User: The target is UPF0235 protein KC479_03170, from Bacteria.
Target sequence: MRLKVRLIPRASRDAIAGFDASGNLRIRVTAPPVNGAANAAMLKLVARRLRLAPTSVVLVQGAASRTKVLDVPLDEEAVRSRLRH
Starting binder, an antibody Fv with a heavy chain (HC) and a light chain (LC), each numbered sequentially from 1: VH: DVQLQESGPSLVKPSQTLSLTCSVTGDSDEIIEVSWIRKFPGNRLEYMGFVNDEDYTKYNPSLKSRISITRDTSKNQYYLDLNSVTTEDTATYYCANGLLFYWGQGTLVTVSA VL: DIVLTQSPATLSVTPGNSVSLSCRASQSIYNFLHWYQQKSHESPRLLIKYASQLDSGIPSRFSGSGSGTDFTLSINSVETEDFGMYFCQQFAQMPFTFGGGTKLEIK

Structure prediction before any mutation:
């Protein structure tokens, strides 16, 4: 599926903070928004949290935008299920 | 699939504004941002900037005072305006989706008196 | 800006031989690098995503490797249709930048 996300860099901790009203998954990372560090941290966090192989979560749009699109090899129901707890 | 196609004038006079249109067809749900790229004579590629579906833009700092990228959501069209052009702006101009997976055909724009 | 340095500028090869093209980044870009092929009067064609992921429909004789600052595009057993320009492009940080290209030509 194509998963819309909103990345918050330089946060106090790494966390997936749930979906906002627009359907964007909010993702907080401690990494700074420099040289792709925040994007790399986000991809690693999402893959780990969804128990997916690191290379299977792909950023497909929004590398330089706070709103991004990830390609995830799960359907939306599976993503939401794995994000609970 | 998504298709992108550039259109606009092939000749622009110095000091004028270069204006190009990118028309996007196919699965519009796959596109949340469009980028503009240009290729100079001599094979140098330059990323110019993007606009997304929230009208957020980022531009190459080298162009920031001259460039504007906008869109019309009702037409699935994206626009490039480059002000105050010189002969050094002669290039082939491309539009592409976000991470440059899909590119238009490109359009050559010559800036000449 | 992140500078991508491609080498060599020109690579002459006899069809059937294998080659490697280099792209070096001025700063770590993780694996946020794409490889493109561009022939005369054509748009860039995406070959490799994320340094090592072969794009759909690209022949398996193409492969990519590397991460951080040093990246390699390899072509096993070059075919006549492979001649043209090859560019690397980073998308780690704005402005996104391209390498200067490597021209692959017949020896």
């Amino acid at each position: 599926m194509r998963l819309k996300v909103r990345l918050i860099p330089r946060a106090s901790r790494d966390a997936i903070a749930g979906f906002d009203a627009s359907g964007n998954l909010r993702i907080r990372v401690t990494a700074p928004p420099v040289n792709g560090a925040a994007n790399a941290a986000m991809l690693k966090l999402v893959a780990r949290r969804l128990r997916l192989a690191p290379t299977s979560v792909v950023l497909v749009q929004g590398a330089a935008s706070r709103t991004k699109v990830l390609d995830v090899p799960l359907d939306e129901e599976a993503v939401r299920s794995r994000l609970r707890h | 699939d998504v298709q992108l196609q550039e259109s606009g004038p092939s000749l622009v006079k110095p000091s004028q504004t270069l204006s190009l249109t990118c028309s996007v067809t196919g699965d519009s749900d796959e596109i949340i941002e469009v980028s503009w790229i240009r290729k100079f004579p001599g094979n140098r590629l330059e990323y110019m900037g993007f606009v997304n579906d929230e009208d957020y833009t980022k531009y190459n700092p080298s162009l920031k005072s001259r460039i504007s990228i906008t869109r019309d959501t009702s037409k699935n069209q994206y626009y490039l305006d480059l002000n105050s052009v010189t002969t050094e702006d002669t290039a082939t101009y491309y539009c592409a989706n976000g991470l440059l997976f899909y590119w238009g055909q490109g359009t050559l724009v010559t800036v000449s008196a | 800006d992140i500078v991508l340095t491609q080498s060599p500028a020109t690579l002459s090869v006899t069809p059937g031989n294998s080659v490697s093209l280099s792209c070096r980044a001025s700063q770590s870009i993780y694996n946020f690098l794409h490889w493109y092929q561009q022939k005369s009067h054509e748009s860039p064609r995406l070959l490799i995503k994320y340094a090592s992921q072969l794009d759909s429909g690209i022949p398996s004789r193409f492969s990519g490797s590397g991460s951080g600052t040093d990246f390699t595009l390899s072509i096993n057993s070059v075919e006549t249709e492979d001649f043209g320009m090859y560019f690397c492009q980073q998308f780690a940080q704005m402005p996104f930048t391209f390498g200067g290209g490597t021209k692959l030509e017949i020896k």
Structures and outcomes alike are computed, not measured: a structure prediction model folds each complex, and its confidence in the interface is used to infer what a mutation does.
First candidate: HC K58→M with LC M94→N. Is it predicted to improve on the parent?

Reply: No, a large step backward is predicted, so the parent stays as it is. In the parent, K58 in CDR-H2 uses its side chain to hydrogen-bond the backbone of the target's A64, and M94 in CDR-L3 lies against the same alanine. With both changed, the model no longer settles on a clear pose. A likely reason is swapped chemistry: methionine can't replace lysine's polar contact, and asparagine is a poor match for a nonpolar one. The pair can't be split into separate effects.

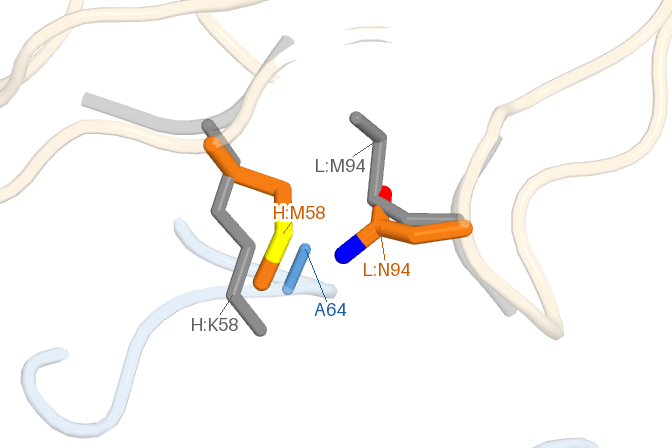
HC K58→M and LC M94→N near A64 of the target, with the old side chains gray, the new ones orange and the target residue blue. Here and below, any dashes link polar atoms that lie close in one sampled model; the text goes by what most predictions agree on, which may be fewer bonds.

User: Next, HC E54→L and LC F91→N on the same parent: good idea or bad idea for binding?

Reply: Bad idea, by the prediction; binding drops sharply, and neither mutation is kept. E54 sits in CDR-H2, where it forms a salt bridge with the target's R6 and a hydrogen bond to T67. F91, in CDR-L3, only grazes A63. Leucine has no charge to offer R6, which probably matters here, though F91→N may contribute too. No reliable pose emerges for the candidate.

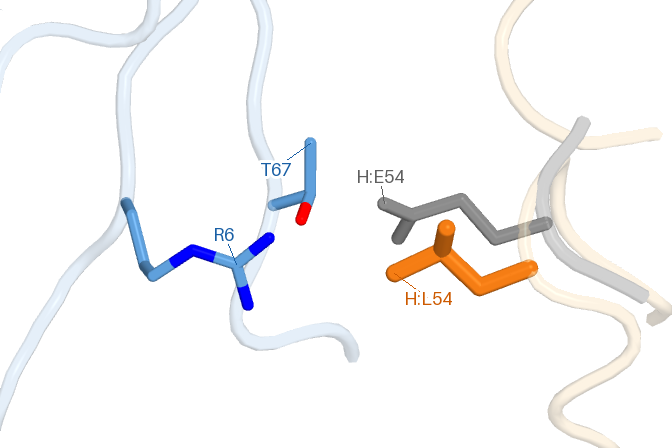
HC E54→L near R6 and T67 of the target.

User: Is the interaction likely to be reinforced by HC E33→G plus LC F91→A?

Reply: No, it is likely undermined, and by a wide margin in the model. The parent is unchanged. E33, in CDR-H1, makes two contacts: its backbone hydrogen-bonds Q61 of the target, and its side chain hydrogen-bonds the backbone of G62. Glycine has no side chain, so the second contact cannot survive. F91 again has only a slight contact with A63 to lose. The interface is not confidently placed, and the two effects remain entangled.

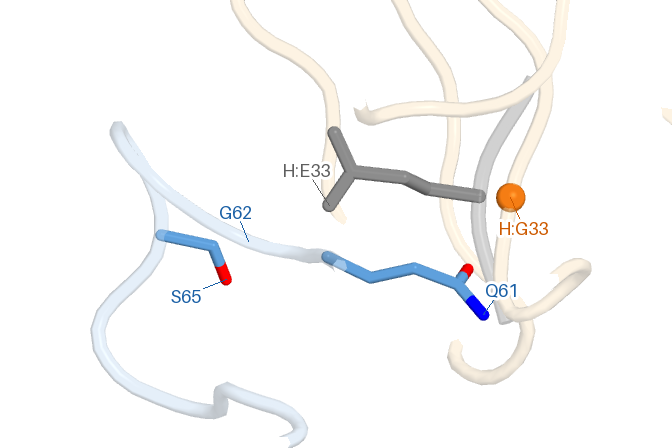
HC E33→G laid onto the earlier design's pose, near Q61, G62 and S65 of the target.

User: Rate this LC triple: Y30→F, F32→V and F96→E. Helps, hurts or neutral?

Reply: Hurts, and the predicted loss is large, so all three are dropped. Y30 and F32 are in CDR-L1, facing the target's helix: Y30 packs against N35, G36, A37 and A40, and F32 against G36, N39, A40 and L43. F96, in CDR-L3, rests on A63 and A64. Valine offers less surface than phenylalanine, and glutamate puts a charge beside two alanines, so either could plausibly do harm. Nothing here shows which mutation matters most.

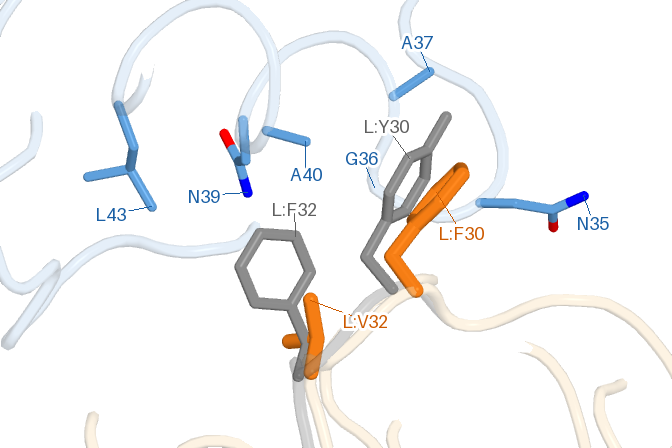
LC Y30→F and F32→V laid onto the earlier design's pose, near N35, G36, A37, N39, A40 and L43 of the target.

User: Tell me whether HC E54→K with LC F32→Y affects how the binder binds the target.

Reply: It seems to: binding is predicted to weaken greatly, and the parent holds. E54 is the residue paired with R6 and T67. Lysine reverses its charge and would set positive against positive at R6, a plausible cause of trouble. F32→Y keeps the ring but adds a polar hydroxyl where F32 meets G36, N39, A40 and L43. The model finds no dependable pose, and the two mutations aren't separated.

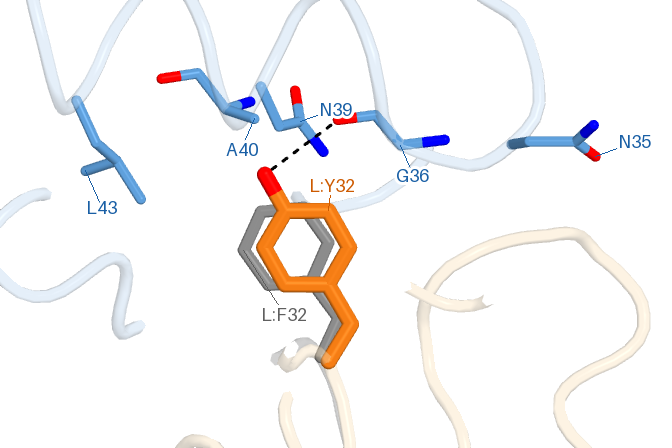
LC F32→Y near N35, G36, N39, A40 and L43 of the target.

User: What about HC I32→T and LC Q27→L? Is the candidate predicted to beat the parent?

Reply: Yes, a clear improvement is predicted, and both mutations carry forward. I32, in CDR-H1, has a backbone hydrogen bond to Q61 and packs on Q61 and V69. T32 keeps that backbone bond and adds another hydrogen bond to Q61, giving a polar neighbor a polar partner. In CDR-L1, Q27 hydrogen-bonds N35, while L27 packs against it instead. The gain has a cost, since E54's salt bridge with R6 is missing from the new pose. How much each mutation contributes is unknown.

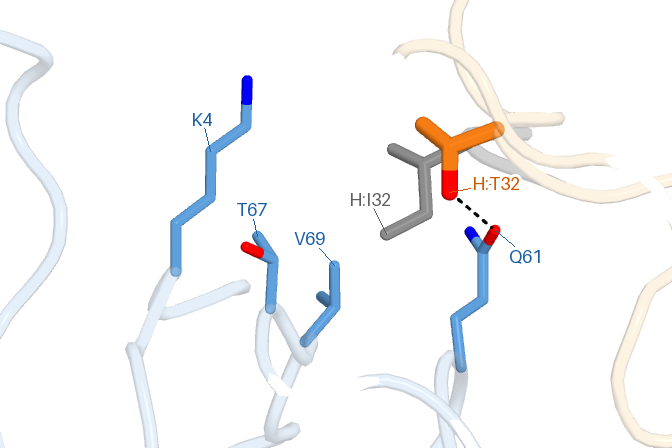
HC I32→T near K4, Q61, T67 and V69 of the target.

User: On that new parent, HC I31→V and LC Q53→I: good idea or bad idea?

Reply: Neither, really. Binding is expected to hold steady, and the parent is kept without them. I31, in CDR-H1, just reaches Q61, and V31 does the same. Q53, in CDR-L2, lightly touches T55 and V58, as does I53. Small changes at the rim of the contact probably have little to act on.

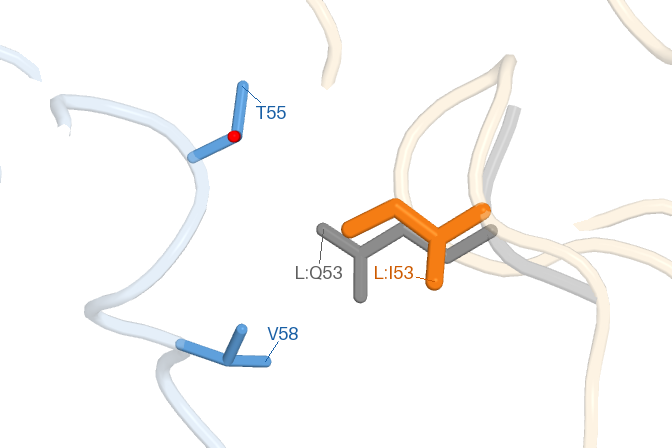
LC Q53→I near T55 and V58 of the target.

User: Does HC L99→W with LC A92→Y look likely to reinforce the interaction?

Reply: No, the model expects it to be badly undermined, and the parent stays. L99, in CDR-H3, packs on L59, V60 and Q61. A92, in CDR-L3, packs on N35 and shares a backbone-to-backbone hydrogen bond with G36. Both replacements are much larger, so crowding is a reasonable guess, but with no trustworthy pose it remains a guess, and the blame can't be divided.

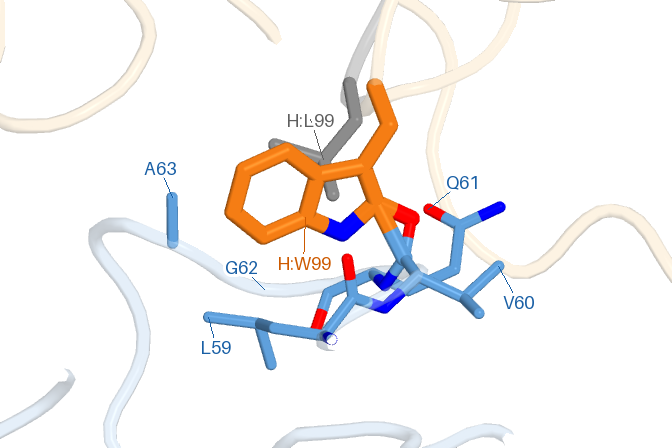
HC L99→W near L59, V60, Q61, G62 and A63 of the target.

User: Rate HC E54→Q together with HC L99→H.

Reply: Hurts, again by a large predicted margin; neither is adopted. In this parent E54 has only a light contact with T67, while L99 still packs on L59, V60 and Q61. Histidine is more polar than leucine and so suits that largely nonpolar patch less well. Glutamine also gives up E54's negative charge. Either could be responsible, and the candidate has no clear pose to decide between them.

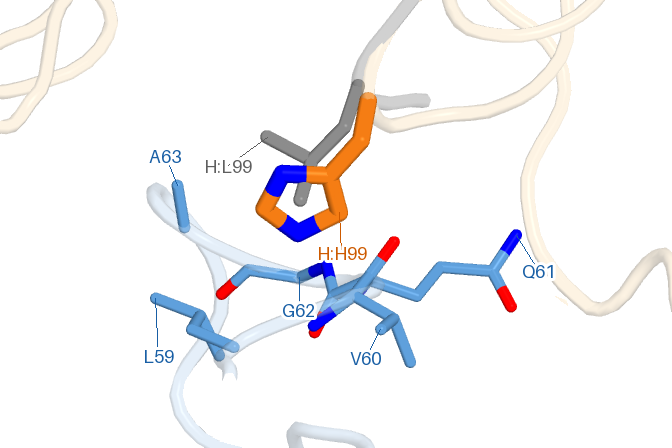
HC L99→H near L59, V60, Q61, G62 and A63 of the target.

User: Tell me whether HC F50→V, HC K58→R and LC Y30→I, made together, change binding.

Reply: They seem to: a steep loss of binding is predicted, and the parent remains. F50, in CDR-H2, packs on A64, K58 hydrogen-bonds the backbone of A64, and LC Y30 packs on G36, A37 and A40. Two of the mutations replace an aromatic ring with a smaller aliphatic side chain, which may leave the contacts underfilled. K58→R keeps the positive charge, yet it can't be cleared of blame, because the three come as a set without a confident pose.

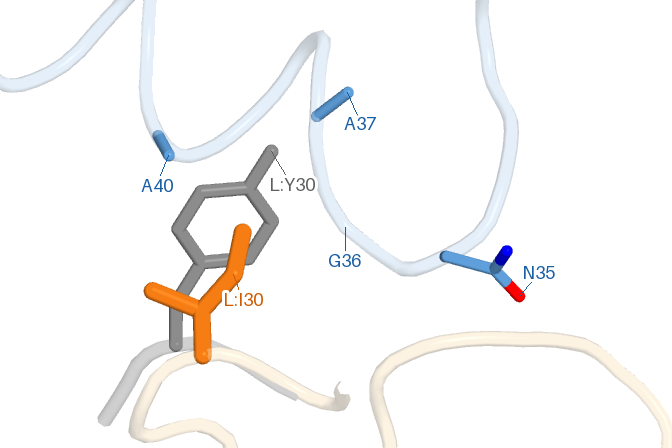
LC Y30→I near N35, G36, A37 and A40 of the target.

User: Now HC E30→R, HC L100→I and LC Y50→S. Is this candidate an improvement on the parent?

Reply: Yes, a large improvement is predicted, and all three carry forward. The contacts don't explain it. E30, in CDR-H1, has a backbone hydrogen bond to Q61; R30 instead brings a positive charge close to the target's positive R2. L100, in CDR-H3, has no steady contact before or after. Y50, in CDR-L2, packs on V58 and L59 and hydrogen-bonds the backbone of L59, whereas S50 only brushes V58. T32 also loses its backbone bond to Q61. The one listed gain is LC F96 packing on A63, which looks too small to account for the result.

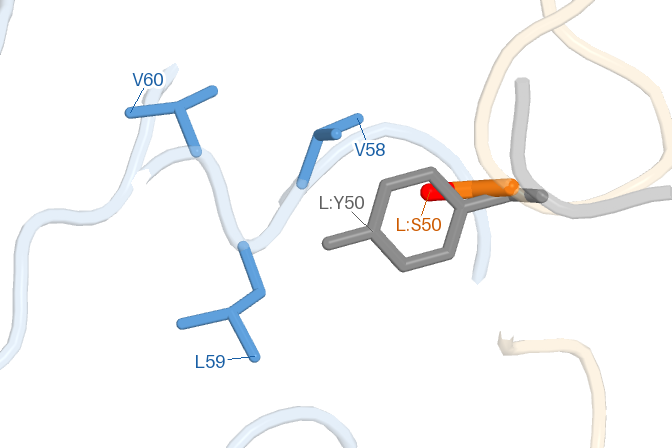
LC Y50→S near V58, L59 and V60 of the target.

User: With those in the parent, HC N52→D and HC D53→F: good or bad for binding?

Reply: Good idea; predicted affinity rises plainly, and both are kept. These neighbors sit in CDR-H2. N52 scarcely meets S65, but D52 hydrogen-bonds it. D53 has no steady contact in this parent, while F53 packs on T67, perhaps because its larger side chain offers more surface. Nearby, T32 regains its backbone bond to Q61, E33 its side-chain bond to the backbone of G62, and F50 its packing on S65. The pair shares the credit.

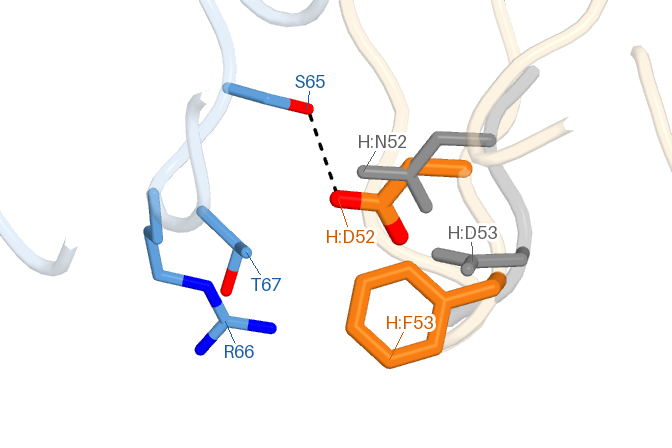
HC N52→D and D53→F near S65, R66 and T67 of the target.

User: Is binding likely to be reinforced by HC V34→W and LC Q53→I?

Reply: Yes, likely reinforced, with a plain predicted gain, so both join the parent. V34, in CDR-H1, has no steady target contact, and neither does W34, so any help from it would be indirect. Q53 now hydrogen-bonds the backbone of T55, and I53 trades that for packing on V58, a nonpolar match. Q53→I made no clear difference earlier, alongside a different mutation and in a different parent, so the source of this gain stays open.

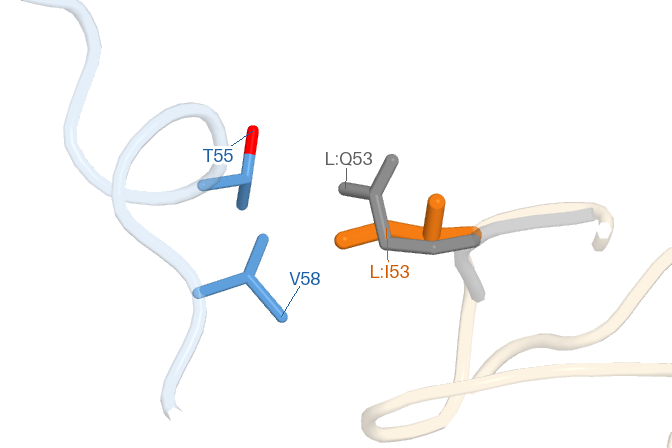
LC Q53→I near T55 and V58 of the target.

User: Rate HC R30→T with LC Y30→F: helps, hurts or neutral?

Reply: Neutral, as predicted; the parent keeps R30 and Y30. T30 retains the backbone hydrogen bond to Q61 and removes the positive charge near R2, yet no overall gain appears. F30 packs on G36, A37 and A40 just as Y30 does, which suggests the ring matters more than its hydroxyl. Two small opposing effects could still be hidden in the pair.

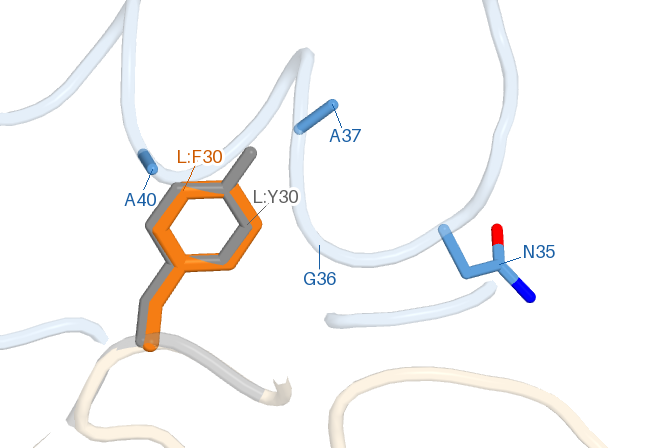
LC Y30→F near N35, G36, A37 and A40 of the target.

User: And HC E33→N plus HC E54→Y: does that affect how the binder binds?

Reply: It seems to: binding is predicted to weaken greatly, and the parent stands. E33 gives up both its backbone bond to Q61 and its side-chain bond to the backbone of G62; N33 hydrogen-bonds S65 instead. E54, which in this parent again has its salt bridge with R6 and hydrogen bond to T67, becomes a tyrosine that only skims R6, N24 and T67. Packing by T32 on Q61, and by F50 and Y56 on S65, disappears as well. Losing two acidic side chains is the likely theme, though their shares are unresolved.

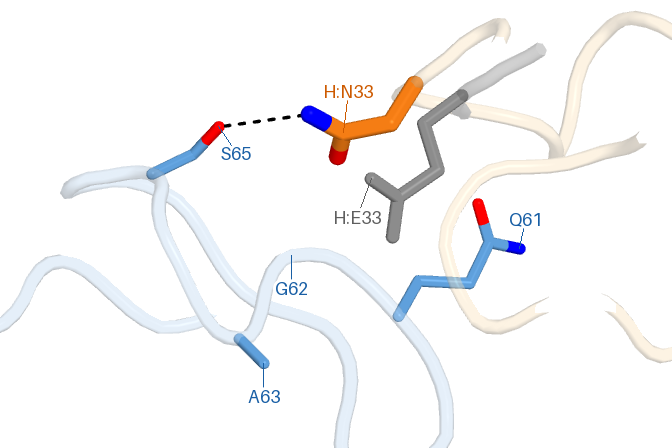
HC E33→N near Q61, G62, A63 and S65 of the target.

User: Which design is the overall best, and what does this target want from a binder?

Reply: The best is the parent that includes HC V34→W and LC Q53→I, predicted to be far better than the starting design. Relative to that start it carries HC E30→R, I32→T, V34→W, N52→D, D53→F and L100→I, and LC Q27→L, Y50→S and Q53→I.
Final design: VH: DVQLQESGPSLVKPSQTLSLTCSVTGDSDRITEWSWIRKFPGNRLEYMGFVDFEDYTKYNPSLKSRISITRDTSKNQYYLDLNSVTTEDTATYYCANGLIFYWGQGTLVTVSA VL: DIVLTQSPATLSVTPGNSVSLSCRASLSIYNFLHWYQQKSHESPRLLIKSASILDSGIPSRFSGSGSGTDFTLSINSVETEDFGMYFCQQFAQMPFTFGGGTKLEIK

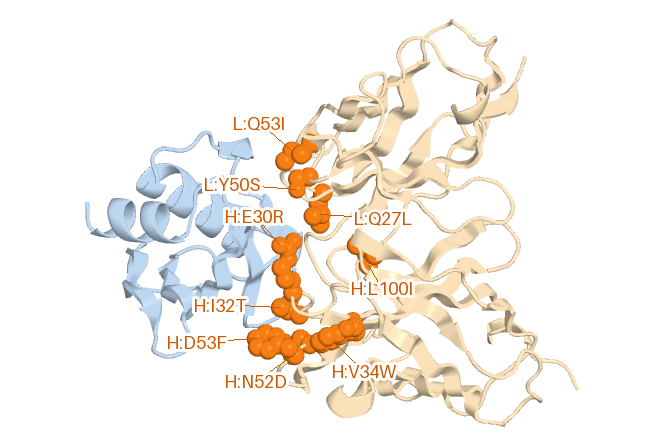
The whole final complex, with the target pale blue, the binder pale orange and the side chains that differ from the start shown as orange spheres.

User: So which positions carry the interface, and what should I avoid?

Reply: On HC, the predictions favor acids at E33 and E54, facing the backbone of G62 and the side chains of R6 and T67. Every replacement tried at either position comes in a candidate that falls far behind, though always with a second mutation. K58 looks best left as lysine beside A64, with the same caveat. L99 suits the L59 and V60 patch as a mid-sized nonpolar residue; avoid tryptophan or histidine there. Keep an aromatic at F50, and favor T32 for Q61, D52 for S65 and F53 for T67.

On LC, the helix around A37 and A40 and the nearby G36 favor aromatic rings at Y30 and F32. Phenylalanine seems tolerated at 30, but isoleucine there, and valine or tyrosine at 32, appear only in losing combinations. F96 should stay nonpolar against A63 and A64, and A92 is probably best kept small. L27 and I53 fit as modest nonpolar contacts with N35 and V58.

In short, the predictions favor acids toward R6 and the G62 backbone, nonpolar or aromatic side chains toward the alanines and the L59 and V60 strand, and caution about charge or bulk at those packed positions. The large gain that came with HC E30→R, HC L100→I and LC Y50→S remains unexplained, so it's better treated as a result to test than as a rule.